# Fitting a minibinder to a TlpA disulfide reductase

A binder for this site on the TlpA family protein disulfide reductase of Vibrio vulnificus faces a mixed chemical problem. The surface combines nonpolar side chains, positive charges and exposed loop backbone, and covering a polar group carries a cost unless something replaces the water it loses. All structures and outcomes here are predictions from computation, untested by experiment.

Target sequence: MSKYITLLLLSSVSIASECPTPDGFIEADNRLAWAYPTAKPVTLINLWAVWCPPCLKELPMLDNIATNSHYAIETIHIGNNPEAVENTFTKLEVKHLTKTIESNFNLLYDWGFQGLPATMVVINGSVRYGYAGYIRNNGKEVAQWLECLDSRYKEKT

Starting binder, 84 residues: EKLKVIEFDGKTFDDLDDAEDFLAEYFKDKELLDENEFEYEYTYTYKAKDSNNIYYAAIYYYDDGEYEVFIAAYDENGNLIEIQ

This is the structural model for those sequences.
Amino acid sequence: MSKYITLLLLSSVSIASECPTPDGFIEADNRLAWAYPTAKPVTLINLWAVWCPPCLKELPMLDNIATNSHYAIETIHIGNNPEAVENTFTKLEVKHLTKTIESNFNLLYDWGFQGLPATMVVINGSVRYGYAGYIRNNGKEVAQWLECLDSRYKEKT
Amino acid sequence: EKLKVIEFDGKTFDDLDDAEDFLAEYFKDKELLDENEFEYEYTYTYKAKDSNNIYYAAIYYYDDGEYEVFIAAYDENGNLIEIQ
């Protein structure tokens, strides 16, 4: 159990209702246009492959929070192997995630990633956050954050 | 009854050598087919087999200095299976 006790001198400040970014999610330096349609204004895109064990471990968590109607969670399998994708989703009992195939591995580099798993959060068609690697956050934390983002961006539109 | 695939639940280490030793022990009776390192995440990937199954493993490096080992197995038909 790690404890970090840092005394920060904060004056009495009214806390703004921002959506604090969970550990590991990095705000994108450039707001790249996402090349594909998304189902909702806030959409989490997970990139994975059947040969990627940490990818497989996080799919059930993503599937569980994908039942929320405020945001969308989509997956893209890197590599043209639709039978293996179908079998894997069946075995993992993944029911709410997309089975999109992208054969072009080089797109990972265009999106700023060097390997899998990789996750993007797309907001109104722009890539706004990335997560490189296995997501260590619990699903409730991620879900609450995505709900917050939906509320923030829905309110402005 | 609904089945959940139980891959090796992540085991964490403070030292890369310990994570690698764990995988070496796990794979000692399997034929190593491929081994790669991805600089991006300090991920070692192993592909190995025994008489029945294909195994994929990875070591993931965290910013806080932890290493986590992941293992998944597929049978000869390409189906993800439980491992122990």

Each round makes substitutions in the incumbent, the best design so far.

## Round 1

Is Y74R a help, a hindrance or neither for binding? A large help, by prediction, and it joins the incumbent. Like the tyrosine, binder Arg74 packs against target Val50 and hydrogen-bonds to its backbone, but it also bonds to target Thr88. Its long, flexible side chain probably lets it serve both partners. Binder Phe38 and Thr43 also gain contact with target Trp51.

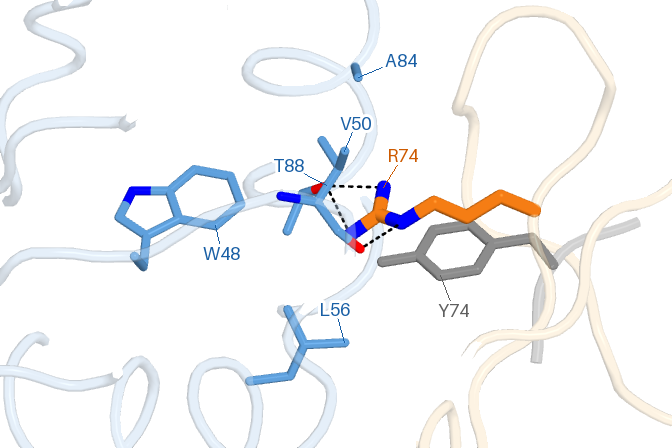
Y74R near target Val50 and Thr88, with the old side chain gray, the new one orange and target residues blue. The close-ups each come from a single predicted structure, whose polar contacts are dashed; the discussion ignores those that don't recur across predictions.

## Round 2

How would Y56V with L80Y change engagement with the target? They are predicted to weaken it greatly, so the incumbent stays. Binder Tyr56 originally covers target Trp51 and Pro53, while binder Leu80 lies against target Leu56, Thr88 and Lys91. The variant has no reliable modelled placement, so its contacts cannot explain the loss.

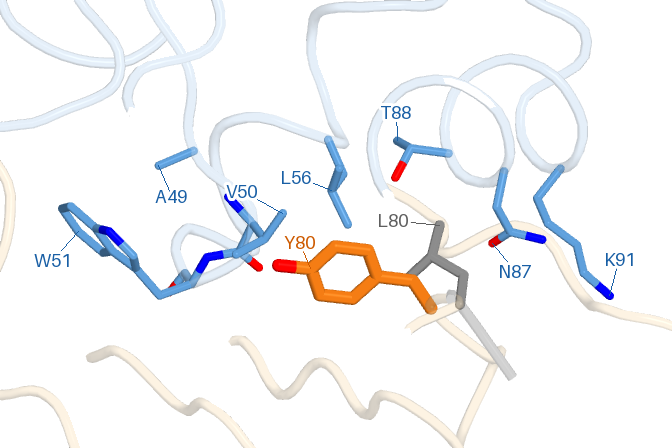
L80Y near target Leu56, Thr88 and Lys91, with the variant superimposed on the earlier pose.

## Round 3

Is G78Y an upgrade over the incumbent? No, it is a large predicted downgrade. Binder Gly78 only grazes target Ala84, whereas tyrosine packs on both Ala84 and Val50. However, binder Arg74 loses its bond to the Val50 backbone, suggesting that the ring disturbs a more valuable interaction.

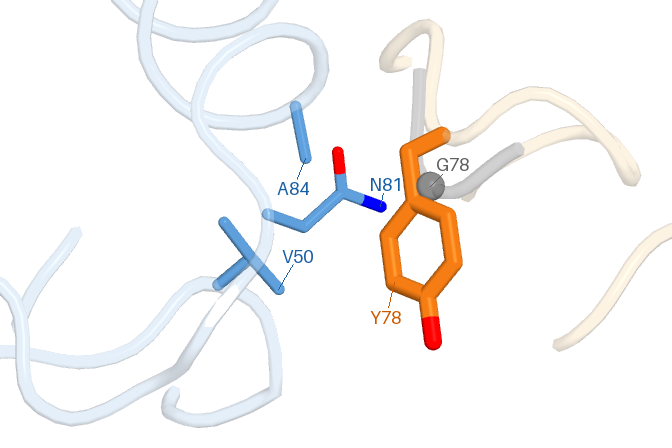
G78Y beside target Val50 and Ala84.

## Round 4

What is the verdict on E1Q? A large predicted hindrance, and it is set aside. Neither side chain at this binder terminus holds a steady target contact. Binder Leu3 loses target Lys91, and binder Ile6 and Asp9 lose packing on target Lys57, but the contacts do not reveal why.

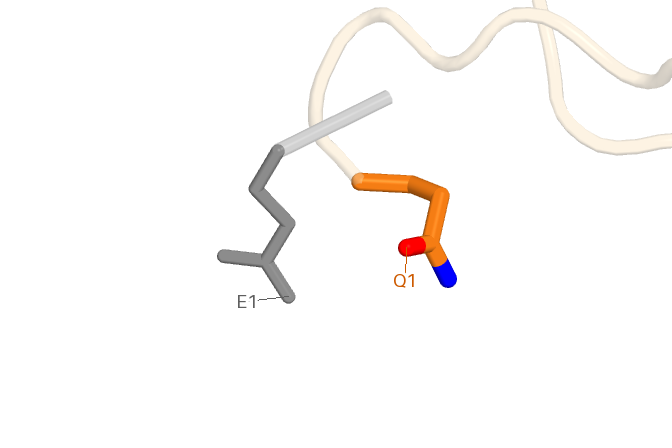
E1Q, with the old binder overlaid on the new pose and no target residue close enough to draw.

## Round 5

What do E1Q, I6Y and T43I together do to engagement? They strengthen it in the model, and all three enter the incumbent. Binder position 6 trades target Leu56 and Lys57 for Lys91 and Leu92, whose hydrocarbon portions plausibly suit a ring. Binder Ile43 keeps threonine's contact with target Trp51, using a less polar side chain. Binder Gln1 still has no steady partner. Since E1Q alone fares badly, the gain probably depends on one or both of its companions.

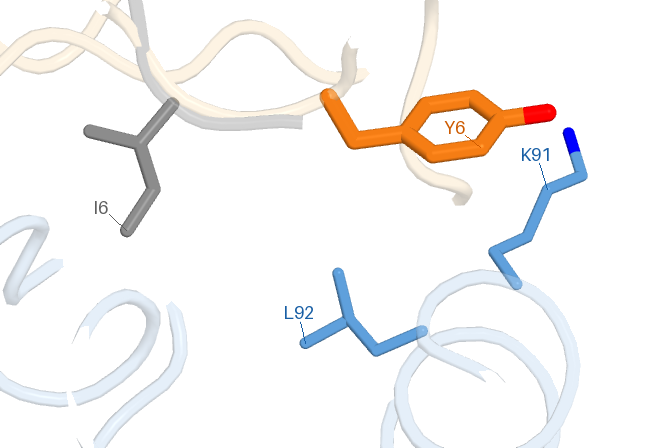
I6Y beside target Lys91 and Leu92, with the old binder overlaid on the new pose.

## Round 6

Do F8A, Y60F and Y62F improve on the incumbent? No, predicted binding falls sharply. Binder Ala8 packs on target Lys57, which phenylalanine only brushes. Without their hydroxyls, binder position 60 loses its bond to the target Tyr134 backbone, and position 62 keeps target Arg136 but leaves Tyr134. The whole binder also shifts, making blame hard to assign.

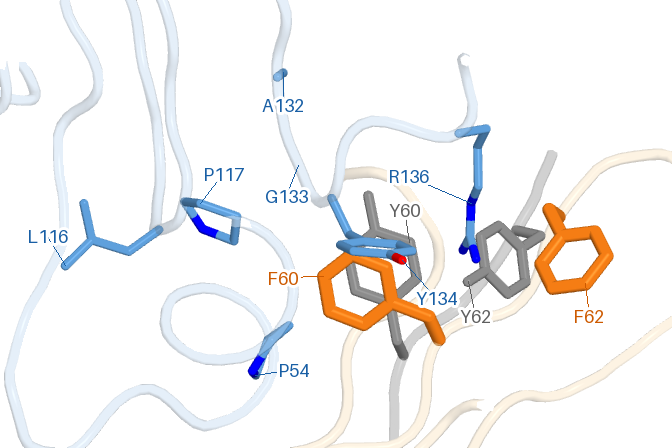
Y60F and Y62F near target Gly133, Tyr134 and Arg136.

## Round 7

Do E7D and Y40F help or hinder? They hinder greatly, by prediction. Binder position 7 loses its faint touch on target Lys57. Binder Tyr40 hydrogen-bonds to the backbone of target Gly115, Leu116 and Pro117, whereas Phe40 makes none of these bonds and packs only on target Ala132. The missing hydroxyl is a likely contributor.

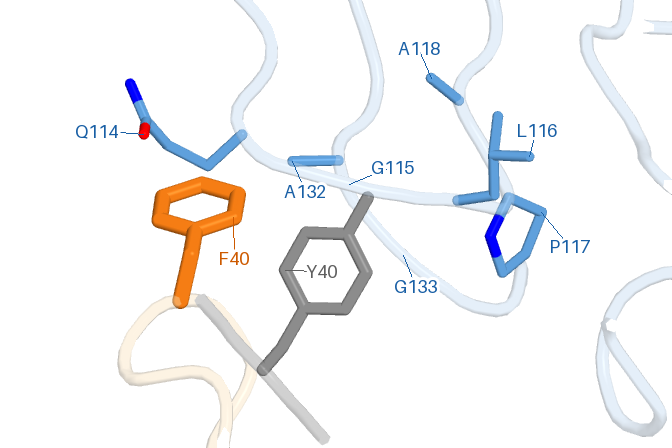
Y40F beside target Gly115, Leu116, Pro117 and Ala132.

## Round 8

How does engagement respond to E39A, Y40F and E41Q? It is expected to weaken. Binder Phe40 now retains tyrosine's packing but again lacks its hydrogen bonds, and binder Ala39 loses the backbone pairing with target Gln114. Binder Gln41 adds a bond to the target Leu116 backbone, apparently too little to compensate.

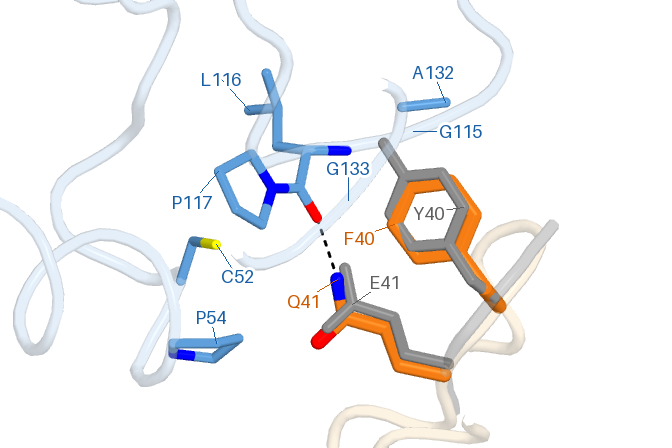
Y40F and E41Q near target Gly115, Leu116 and Pro117.

## Round 9

Are E7I and Y60Q an upgrade? Yes, a predicted upgrade, and both join the incumbent. Where glutamate only skims target Lys57, binder Ile7 packs on it and on target Leu56 and Leu92. Binder Gln60 trades tyrosine's packing on target Gly133 and Tyr134 for Pro54, keeps the Tyr134 backbone bond and adds one to Leu116. An amide can both donate and accept hydrogen bonds, which may suit this spot, though either substitution could drive the gain.

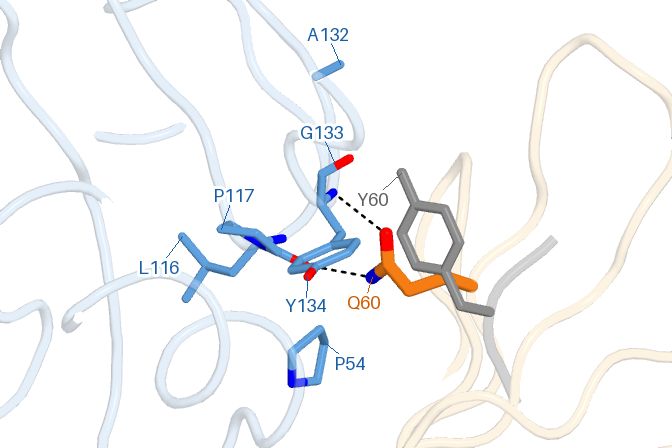
Y60Q among target Pro54, Leu116 and Tyr134.

## Round 10

Are Y62W, D64Y and R74L a help or a hindrance? A hindrance in the model. Binder Trp62 keeps tyrosine's partners, target Tyr134 and Arg136, but binder Tyr64 forfeits the salt bridge to Arg136. Binder Leu74 packs on target Val50 and Trp51 without either of arginine's hydrogen bonds. Nonpolar contact seems a poor replacement for these polar links.

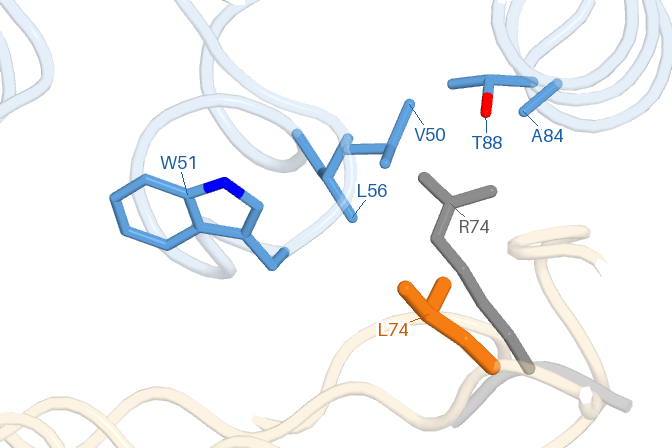
R74L near target Val50, Trp51 and Thr88.

## Round 11

How would Y40F, A72I and R74Y alter engagement? They are predicted to weaken it. Binder Ile72 adds target Leu56 to alanine's contact with Pro53. However, binder Phe40 moves toward target Trp51 and Phe105 without tyrosine's backbone bonds, and binder Tyr74 gives up target Thr88, reversing the gain in contact from round 1.

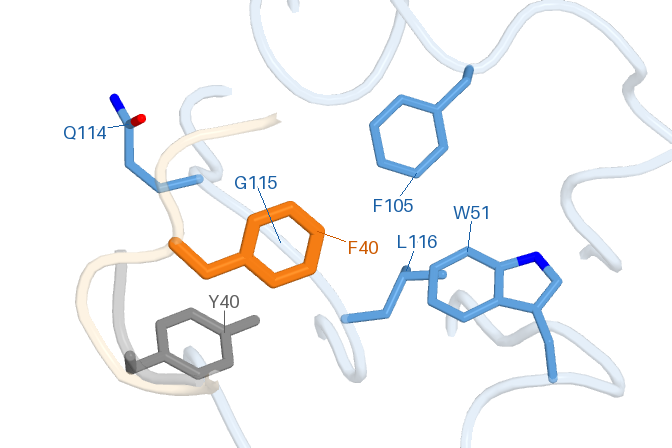
Y40F near target Trp51, Phe105 and Gln114, with the old binder overlaid on the new pose.

## Round 12

Do F38Y, E41S and Y56M make an upgrade? No, they are a predicted sideways move, and the incumbent stays. Binder Tyr38 keeps target Trp51, Gln114 and Gly115 but loses Phe105. Binder Met56 covers target Trp51 and Pro53 as tyrosine does. Binder Ser41 lacks glutamate's bond to the target Leu116 backbone, and binder Gln60 loses its own, so those two bonds appear dispensable here.

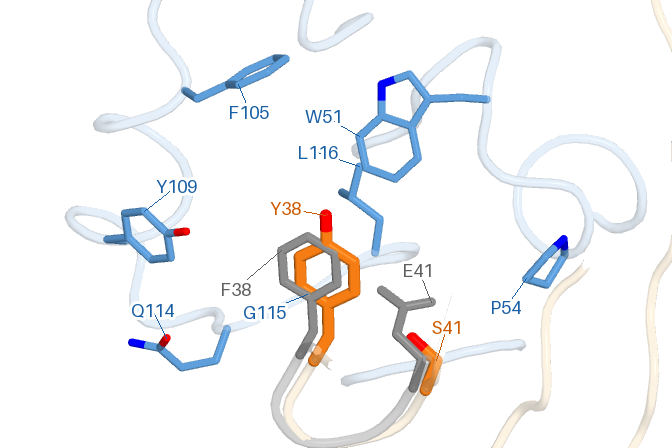
F38Y and E41S near target Trp51, Phe105 and Leu116.

## Round 13

What is the verdict on Y40H with I43K? A predicted hindrance. Binder His40 still packs on target Gly115, Ala132 and Gly133 but makes none of tyrosine's backbone bonds, perhaps because it is shorter. Binder Lys43 retains isoleucine's contact with target Trp51, while binder Phe38 loses that residue.

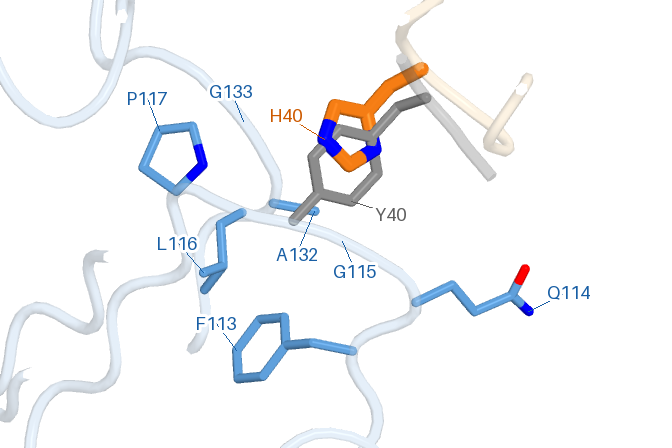
Y40H beside target Gly115, Pro117 and Ala132.

## Round 14

What happens to engagement with F38G, E39R and Y62K? It weakens in the model. Glycine removes the binder ring that touches target Trp51, Phe105, Gln114 and Gly115. Binder Arg39 loses the backbone pairing with Gln114. Binder Lys62 leaves target Tyr134 and sets a positive charge against target Arg136. Any of these could contribute.

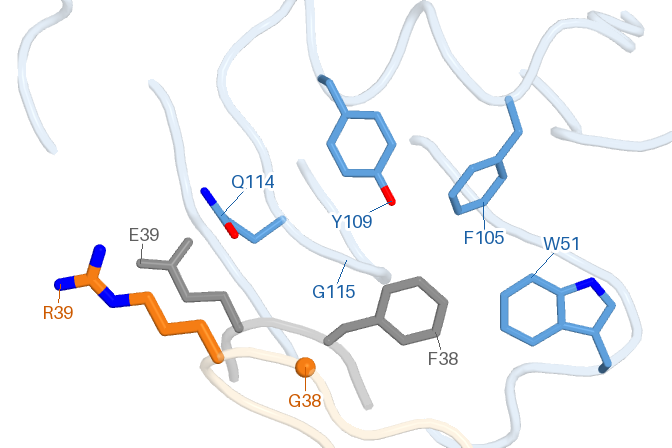
F38G and E39R near target Trp51, Phe105 and Gln114.

## Round 15

Are E66Q, F70Y and L80F an upgrade? No, they are a large predicted downgrade. Neutral binder Gln66 cannot keep the salt bridge to target Arg136. Binder Tyr70 retains target Pro53, Pro54 and Lys57 but loses Tyr134. Binder Phe80 gains target Leu56 yet loses backbone bonds to Asn87 and Lys91, possibly through its extra bulk.

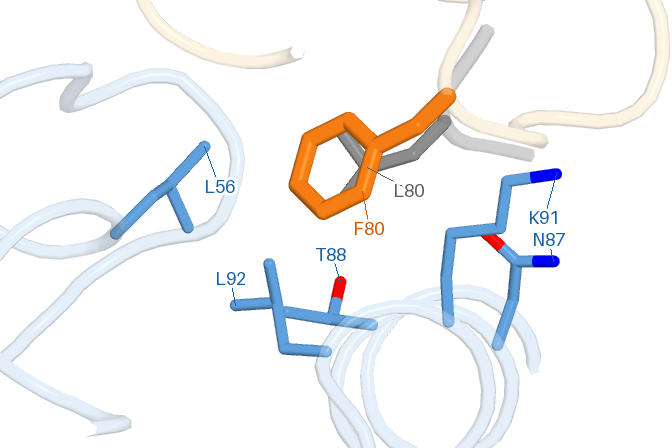
L80F among target Leu56, Asn87, Lys91 and Leu92.

## Round 16

Do I7T and F70Y help or hinder? They are expected to hinder greatly. Binder Thr7 abandons target Leu56, Lys57 and Leu92 and only grazes Val50. Binder Tyr70 leaves the patch around target Pro53 and Pro54, instead touching Leu56 and bonding to the Val50 backbone. Added polarity may suit these sites poorly.

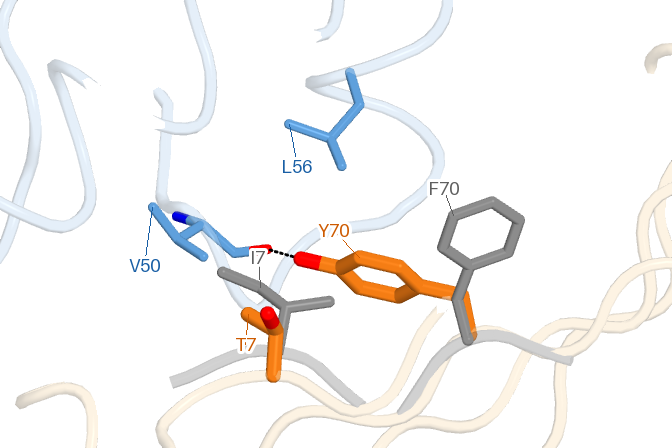
F70Y and I7T near target Val50 and Leu56, with the old binder overlaid on the new pose.

## Round 17

How would Y6N, D9Q and L80V change engagement? Predicted engagement weakens greatly, and the incumbent stays. Binder Asn6 loses the ring's contacts with target Lys91 and Leu92, and the shorter binder Val80 also loses Leu92. Binder Gln9 replaces the salt bridge to target Lys57 with hydrogen bonds to Lys57 and Tyr134, which apparently cannot offset the combined losses.

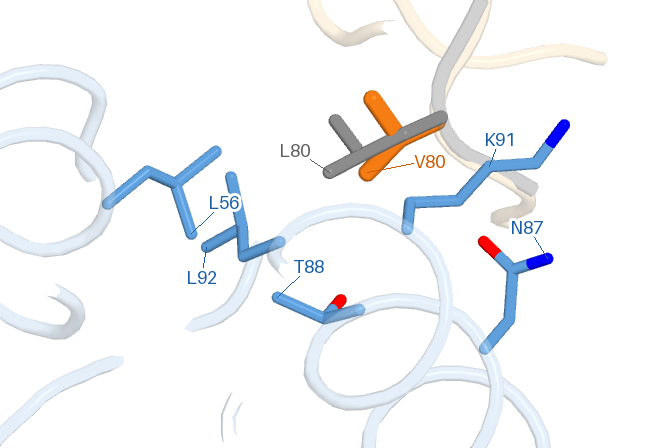
L80V near target Thr88, Lys91 and Leu92.

## What this target wants

The best design comes from round 9 and carries E1Q, I6Y, E7I, T43I, Y60Q and Y74R. Its interface is modelled with confidence, and it is predicted to bind far better than the starting design.

Final binder: QKLKVYIFDGKTFDDLDDAEDFLAEYFKDKELLDENEFEYEYIYTYKAKDSNNIYYAAIQYYDDGEYEVFIAARDENGNLIEIQ

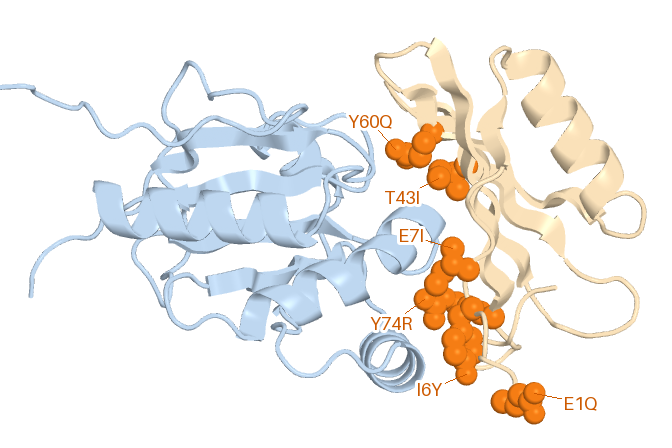
The final complex, with the target pale blue, the binder pale orange and side chains that differ from the start as orange spheres.

The predictions favor polar groups that reach the target's backbone: binder Arg74 bridging target Val50 and Thr88, binder Tyr40 at target Gly115 to Pro117, and binder Gln60 at target Tyr134. They also favor keeping acidic binder Asp9 opposite target Lys57, and binder Asp64 and Glu66 opposite target Arg136.

For packing, they favor binder Phe38, Ile43 and Tyr56 around target Trp51, binder Phe70 over the target's Pro53 and Pro54, and binder Tyr62 against target Tyr134. Binder Tyr6, Ile7 and Leu80 together cover target Leu92 and its neighbors. Tyr38, Ser41 and Met56 appear tolerated together in the binder.

The modelled results argue against a bulky ring at binder position 78, replacing Tyr40 or Arg74, resizing Leu80, adding a hydroxyl to Phe70 or removing the salt-bridging acids. The evidence is most direct at positions 74 and 78, because the other lessons come from substitutions made in combination.